A binder for this site on lipoprotein YajG has to handle mixed chemistry: an exposed strand edge with backbone groups to pair, hydrophobic patches to cover, and helices studded with charged and polar side chains.

Target sequence: MGVTVSINGADQRTDQALAKINRDGQLIVLTPSRDLRFLLQEALEKQMSARGYMIGTGGPVALQIVVNQLYADVSEGNLRHNITARADISIISQAANGNKQVKNYRSTYNVQGALTATNEKITNAVNTVLGDVINDMAQDTTVSSFIKANA

Starting minibinder, 70 residues: DMTEKERENKEKRRAAQAILQELQKTGLSEEEKRAKAKEEFLAEFGDSDENREIFENVIKNLAGIDLSPQ

Here is the predicted structure of the unmutated complex.
Amino acid sequence: MGVTVSINGADQRTDQALAKINRDGQLIVLTPSRDLRFLLQEALEKQMSARGYMIGTGGPVALQIVVNQLYADVSEGNLRHNITARADISIISQAANGNKQVKNYRSTYNVQGALTATNEKITNAVNTVLGDVINDMAQDTTVSSFIKANA
Amino acid sequence: DMTEKERENKEKRRAAQAILQELQKTGLSEEEKRAKAKEEFLAEFGDSDENREIFENVIKNLAGIDLSPQ
Repeated sequence: MGVTVSINGADQRTDQALAKINRDGQLIVLTPSRDLRFLLQEALEKQMSARGYMIGTGGPVALQIVVNQLYADVSEGNLRHNITARADISIISQAANGNKQVKNYRSTYNVQGALTATNEKITNAVNTVLGDVINDMAQDTTVSSFIKANA
Repeated sequence: DMTEKERENKEKRRAAQAILQELQKTGLSEEEKRAKAKEEFLAEFGDSDENREIFENVIKNLAGIDLSPQ
């Protein structure tokens, strides 16, 4: 390959919370331990490097990875809870020749359990949809096809 | 048929991730955690070239975050 691509992360979420849990009238807000822009940028860099691309500036294609949604909705009743996690990620490919492509990756994951939802279970649900998206990116060929057609 | 295969692979990837997440609670080294997770994954789904590749791809693309109260 040998083609150079640039990669940057962006965060388009309207709410930075990954989960909000109402317990005894108190709202508990959970936020990520890492900046999602850099987490996603690093993931895409690793994947593109594994495909034989060089990561840098000055190449024919720039990639932007954008987090549009990443969160868990937690619903707790008297005896049971429900967690629905969602991820929505875009890769925007832009060629120096003016051509542009947007590829979207989405995942949803639902899990139920007894009593209250632990922070661990909520974290695992969020990481499940994040993992889904990252693995979908790894299996997808449309970004590489765009680069080949426009490099 | 292609949709069913995609769903099966997704479920296998999620299972591999769940095994790895559970092993994070142990005091094992990263190498030991990955080896034990692979053993458990292959025991559950069968030891095949396809399943070994699925597990290896999960490892290559492993990413995660912790959640903290604000």

At the start, the binder's first helix lay against target residues including E120, D132 and N135, its third helix reached K46 and Q47, and its tail paired with the target backbone from V29 to S33. All the structures and binding effects here came from computation, and none was measured.

Changing Q to G at position 21 yielded a binder predicted to grip the target more firmly than the starting baseline. Q21, in the first helix, had rested against target N124, whereas glycine made no lasting contact. Removing bulk may have let the helix settle better, though the contacts alone did not explain the gain. The edit was kept.

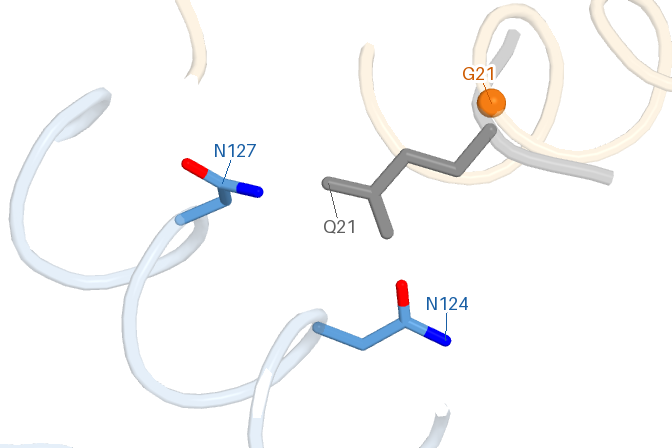
Q to G at position 21 near target N124 and N127, with the old side chain gray, the new residue orange and target residues blue. Throughout, dashed lines are the polar contacts of just the one model drawn; the text follows the consensus of the predictions, so the two can differ.

L to P at position 67 was expected to weaken binding severely. In the tail strand, leucine had nestled among target L18, L30, T123 and V126, and proline kept only L18 and T123. Its short ring probably filled this pocket poorly, and proline also suits strands badly. Leucine stayed.

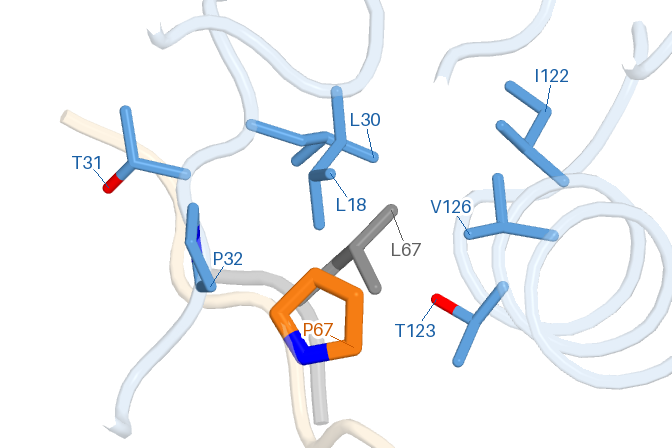
L to P at position 67, with target L18, L30, T123 and V126.

With A to V at position 63, computed binding went up. Alanine in this loop had only grazed target I134, while valine sat against both L130 and I134, plausibly burying more hydrophobic surface. V63 joined G21 in the baseline.

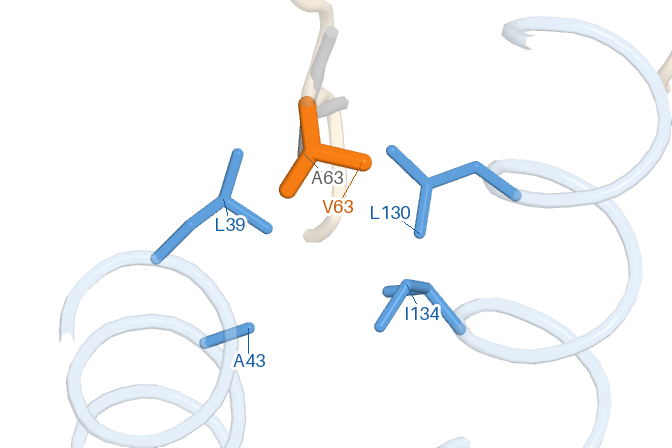
A to V at position 63, with target L39, A43, L130 and I134.

In silico, the variant with L to K at position 67 fell far below the baseline in affinity. Leucine's packing with target L18, L30 and T123 gave way to glancing contacts with V29, L30 and N119, and the binder shifted on the target. The pocket probably could not accommodate a charge, and the edit was dropped.

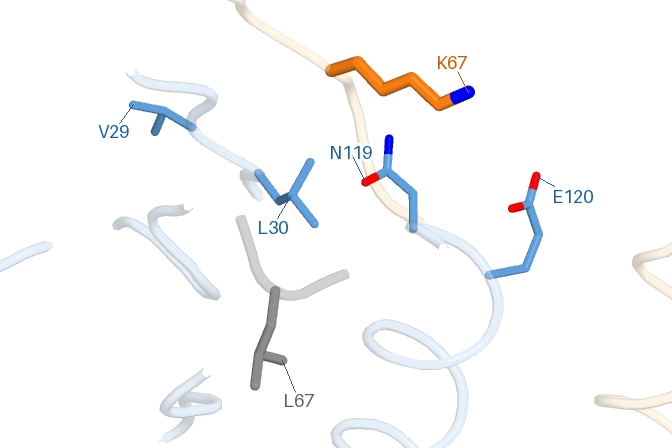
L to K at position 67, with the old binder overlaid on the new pose near target V29, L30 and N119.

L to P at position 67, now tried alongside V63, rendered the modelled binder far less potent at binding. The pose moved, and proline merely brushed target I28, V29, L30 and N119. Leucine, which was retained, appeared to help hold the whole binder in place.

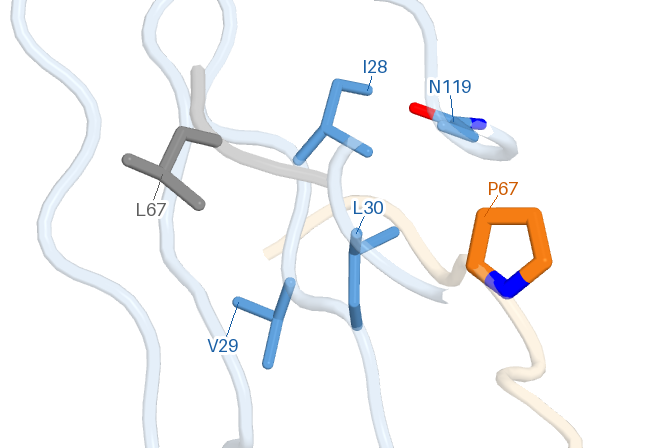
L to P at position 67, with the old binder overlaid on the new pose near target I28, V29, L30 and N119.

D to N at position 66 gave a binder predicted to hold on about as firmly as the baseline. Both versions of this loop residue hydrogen-bonded to target S33 through their backbone, so the negative charge seemed dispensable. The baseline kept D66.

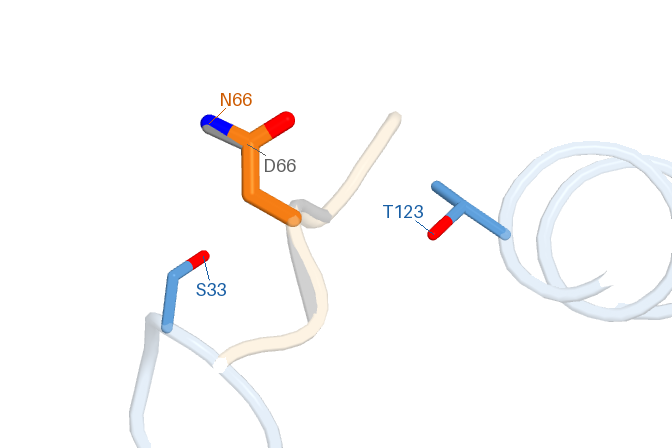
D to N at position 66, with target S33 and T123.

I to R at position 65 was expected to weaken binding greatly. The loop backbone at I65 had hydrogen-bonded to target N127, but the arginine variant could not be placed reliably and was discarded. A long, charged side chain may have been unwelcome near target L39 and L130, although without a trustworthy structure that remained a guess.

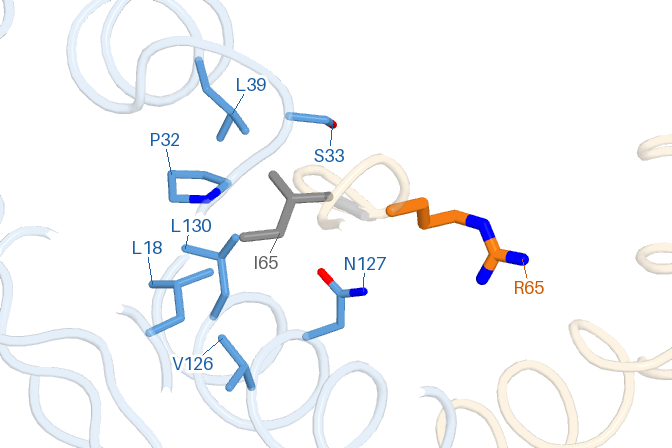
I to R at position 65, with target P32, L39, N127 and L130.

With Q to E at position 70, computed binding stayed put. The terminal residue kept its backbone pairing with target V29, while its packing moved from T31 to V29. That pairing needs no particular side chain, which could explain the tolerance. Q70 remained.

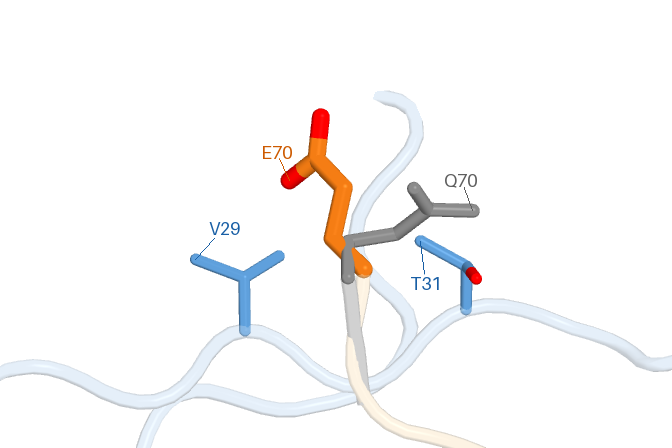
Q to E at position 70, with target V29 and T31.

The modelled affinity of the variant with D to S at position 66 was on par with the baseline. The backbone hydrogen bonds to target S33 survived again, suggesting that a smaller polar residue served equally well. The edit was not carried forward.

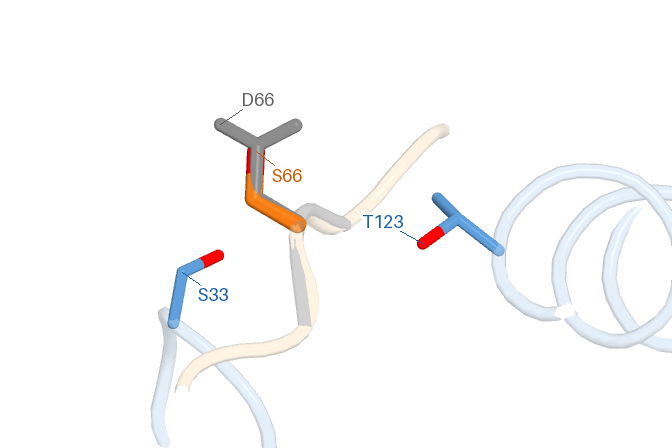
D to S at position 66, with target S33 and T123.

D to W at position 66 made the binder's predicted grip much weaker. Tryptophan preserved the hydrogen bonds to target S33 and even added packing against it, so the contacts did not account for the loss. The large ring may have been awkward in this loop, and it was rejected.

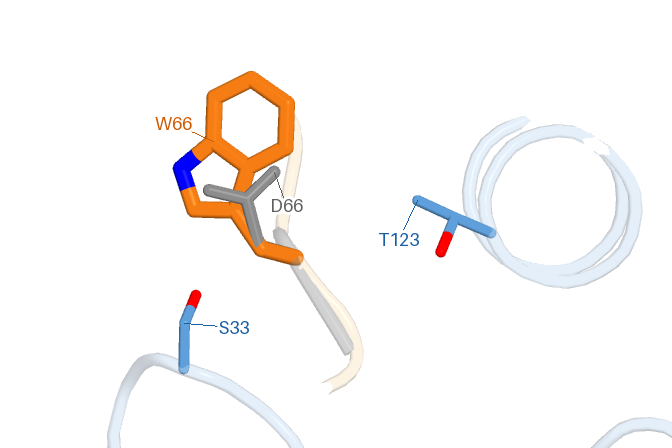
D to W at position 66, with target S33 and T123.

L to M at position 67 yielded a binder computed to grip about as firmly as the baseline. Methionine retained target L18, L30 and T123 and also reached I122 and V126. A flexible hydrophobic chain apparently suited the pocket, but the wider reach brought no clear gain, so L67 stayed.

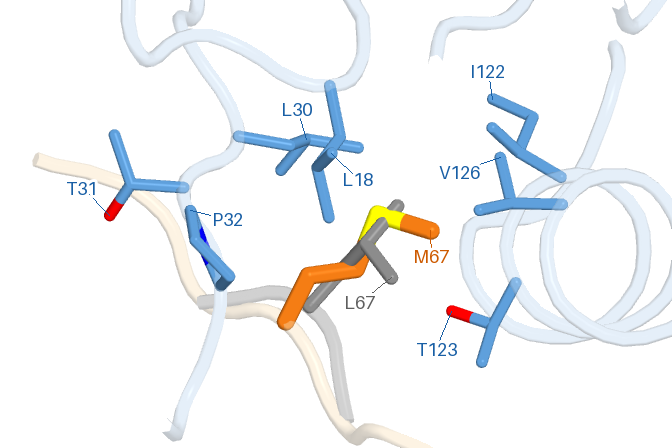
L to M at position 67, with target L18, L30, I122, T123 and V126.

K to F at position 60 was expected to improve binding. In the baseline, this third-helix lysine had no persistent target contact. Phenylalanine lay against target K46 and A50, and its backbone hydrogen-bonded to K46. A lysine's hydrocarbon stem makes a reasonable surface for an aromatic ring, and removing a positive charge near K46 may also have helped. F60 entered the baseline.

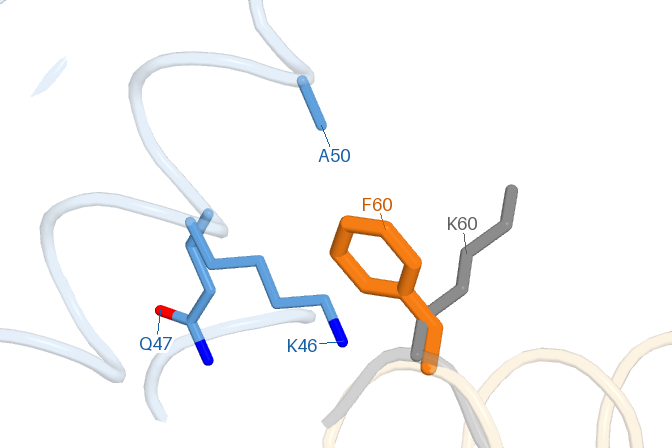
K to F at position 60, with target K46, Q47 and A50.

With R to G at position 14, predicted binding went down. From the first helix, arginine had hydrogen-bonded to the backbone of target T108, leaned on Y109 and T128, and formed a salt bridge with D132. Glycine lost all of this, and new contacts from neighboring binder residues evidently did not compensate. R14 was retained.

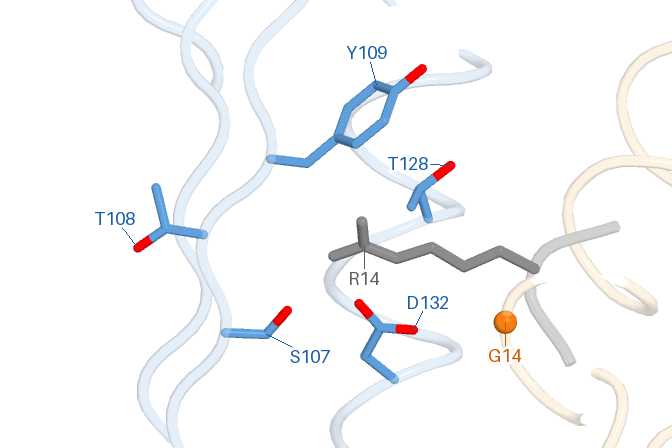
R to G at position 14, with target T108, Y109, T128 and D132.

In silico, the variant with K to L at position 10 roughly matched the baseline's affinity. Leucine rested against target D132 as this first-helix lysine had, and binder R13 gained a salt bridge to target D136. Lysine's contribution may therefore have come mostly from its carbon chain. The baseline was unchanged.

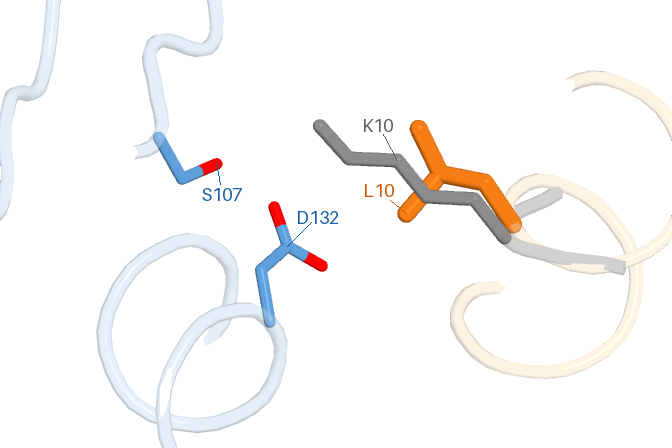
K to L at position 10, with target S107 and D132.

R to K at position 14 rendered the modelled binder less potent at binding. Lysine kept the bond to target T108, the contact with T128 and the D132 salt bridge, but lost Y109. Binder K25 also lost its salt bridge to target E120. Charge alone seemed unable to replace arginine's broad, flat guanidinium group, and the edit was dropped.

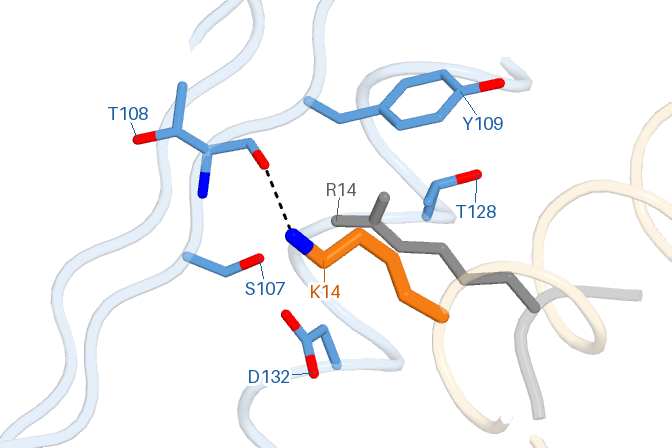
R to K at position 14, with target T108, Y109, T128 and D132.

R to H at position 14 produced a binder predicted to grip far less firmly. Histidine still touched target Y109 and T128, but lost the T108 bond and traded the D132 salt bridge for a hydrogen bond. A short, mostly neutral ring was probably a poor substitute, though the contacts did not explain why it fared worse than glycine. Arginine stayed.

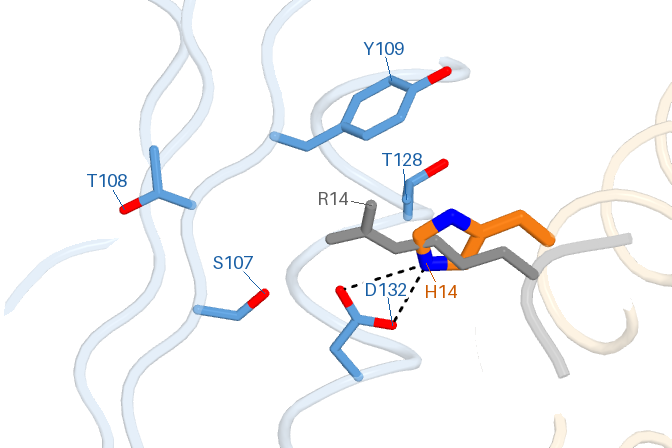
R to H at position 14, with target T108, Y109, T128 and D132.

R to N at position 14 was expected to weaken binding. Asparagine only skimmed target D132 and gave up T108, Y109 and T128, presumably lacking both the reach and the charge. It too was set aside.

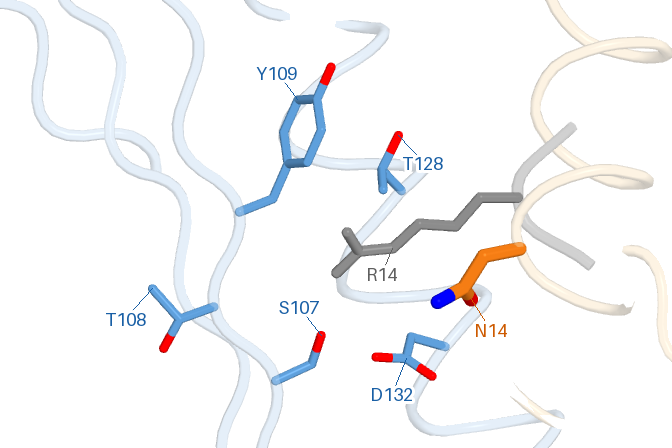
R to N at position 14, with target T108, Y109, T128 and D132.

With K to N at position 10, computed binding dropped. Asparagine scarcely reached target D132, which both lysine and leucine had lain against. That suggested a need for length or nonpolar bulk, although asparagine's low helix preference could also have contributed. K10 remained.

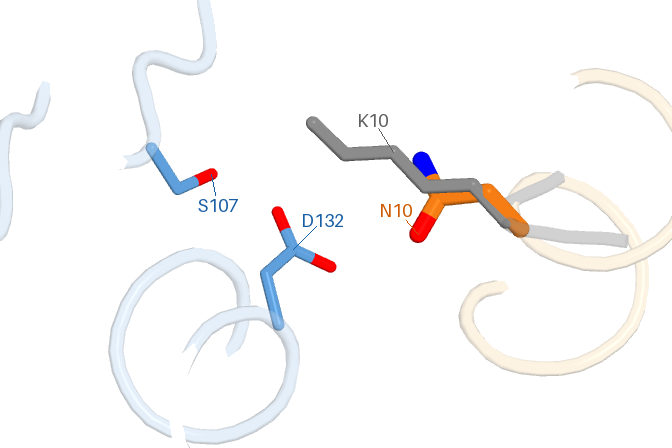
K to N at position 10, with target S107 and D132.

The predicted affinity of the variant with V to F at position 63 was level with the baseline. Valine had contacted target L39, L130 and I134. Phenylalanine kept L39 and I134 and spread to E42, A43 and K46, leaving L130 to binder I65. The ring seemed to redistribute the packing without improving it, so V63 stayed.

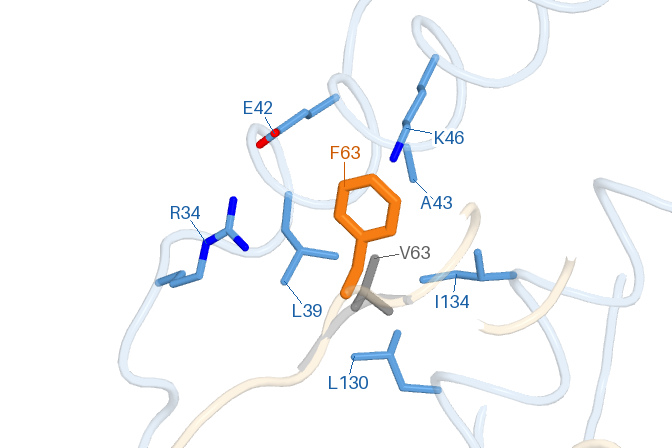
V to F at position 63, with target L39, E42, A43, K46, L130 and I134.

The best design combined Q to G at position 21, A to V at position 63 and K to F at position 60. It was predicted to bind far better than the start, and its interface was modelled with confidence.

Final sequence: DMTEKERENKEKRRAAQAILGELQKTGLSEEEKRAKAKEEFLAEFGDSDENREIFENVIFNLVGIDLSPQ

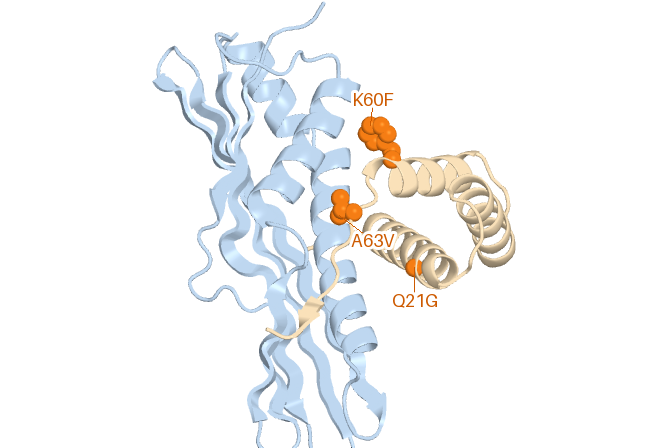
The final complex, with the target pale blue, the binder pale orange and the side chains that differ from the start as orange spheres.

Overall, the predictions favored a tail paired with the target's strand edge, supported by hydrophobic side chains along the tail and just before it. That meant leucine or methionine at binder position 67 for the pocket around target L18 and L30, valine or phenylalanine at 63 for the patch around target I134, and phenylalanine at 60 against target K46 and A50. On the binder's first helix, they favored arginine at 14, spanning target T108, Y109 and D132, along with lysine or leucine at 10 and glycine over glutamine at 21. Binder positions 66 and 70, which bonded through their backbone, tolerated modest polar swaps. The models argued against proline or lysine at 67, arginine at 65, tryptophan at 66, asparagine at 10 and every replacement tried for R14.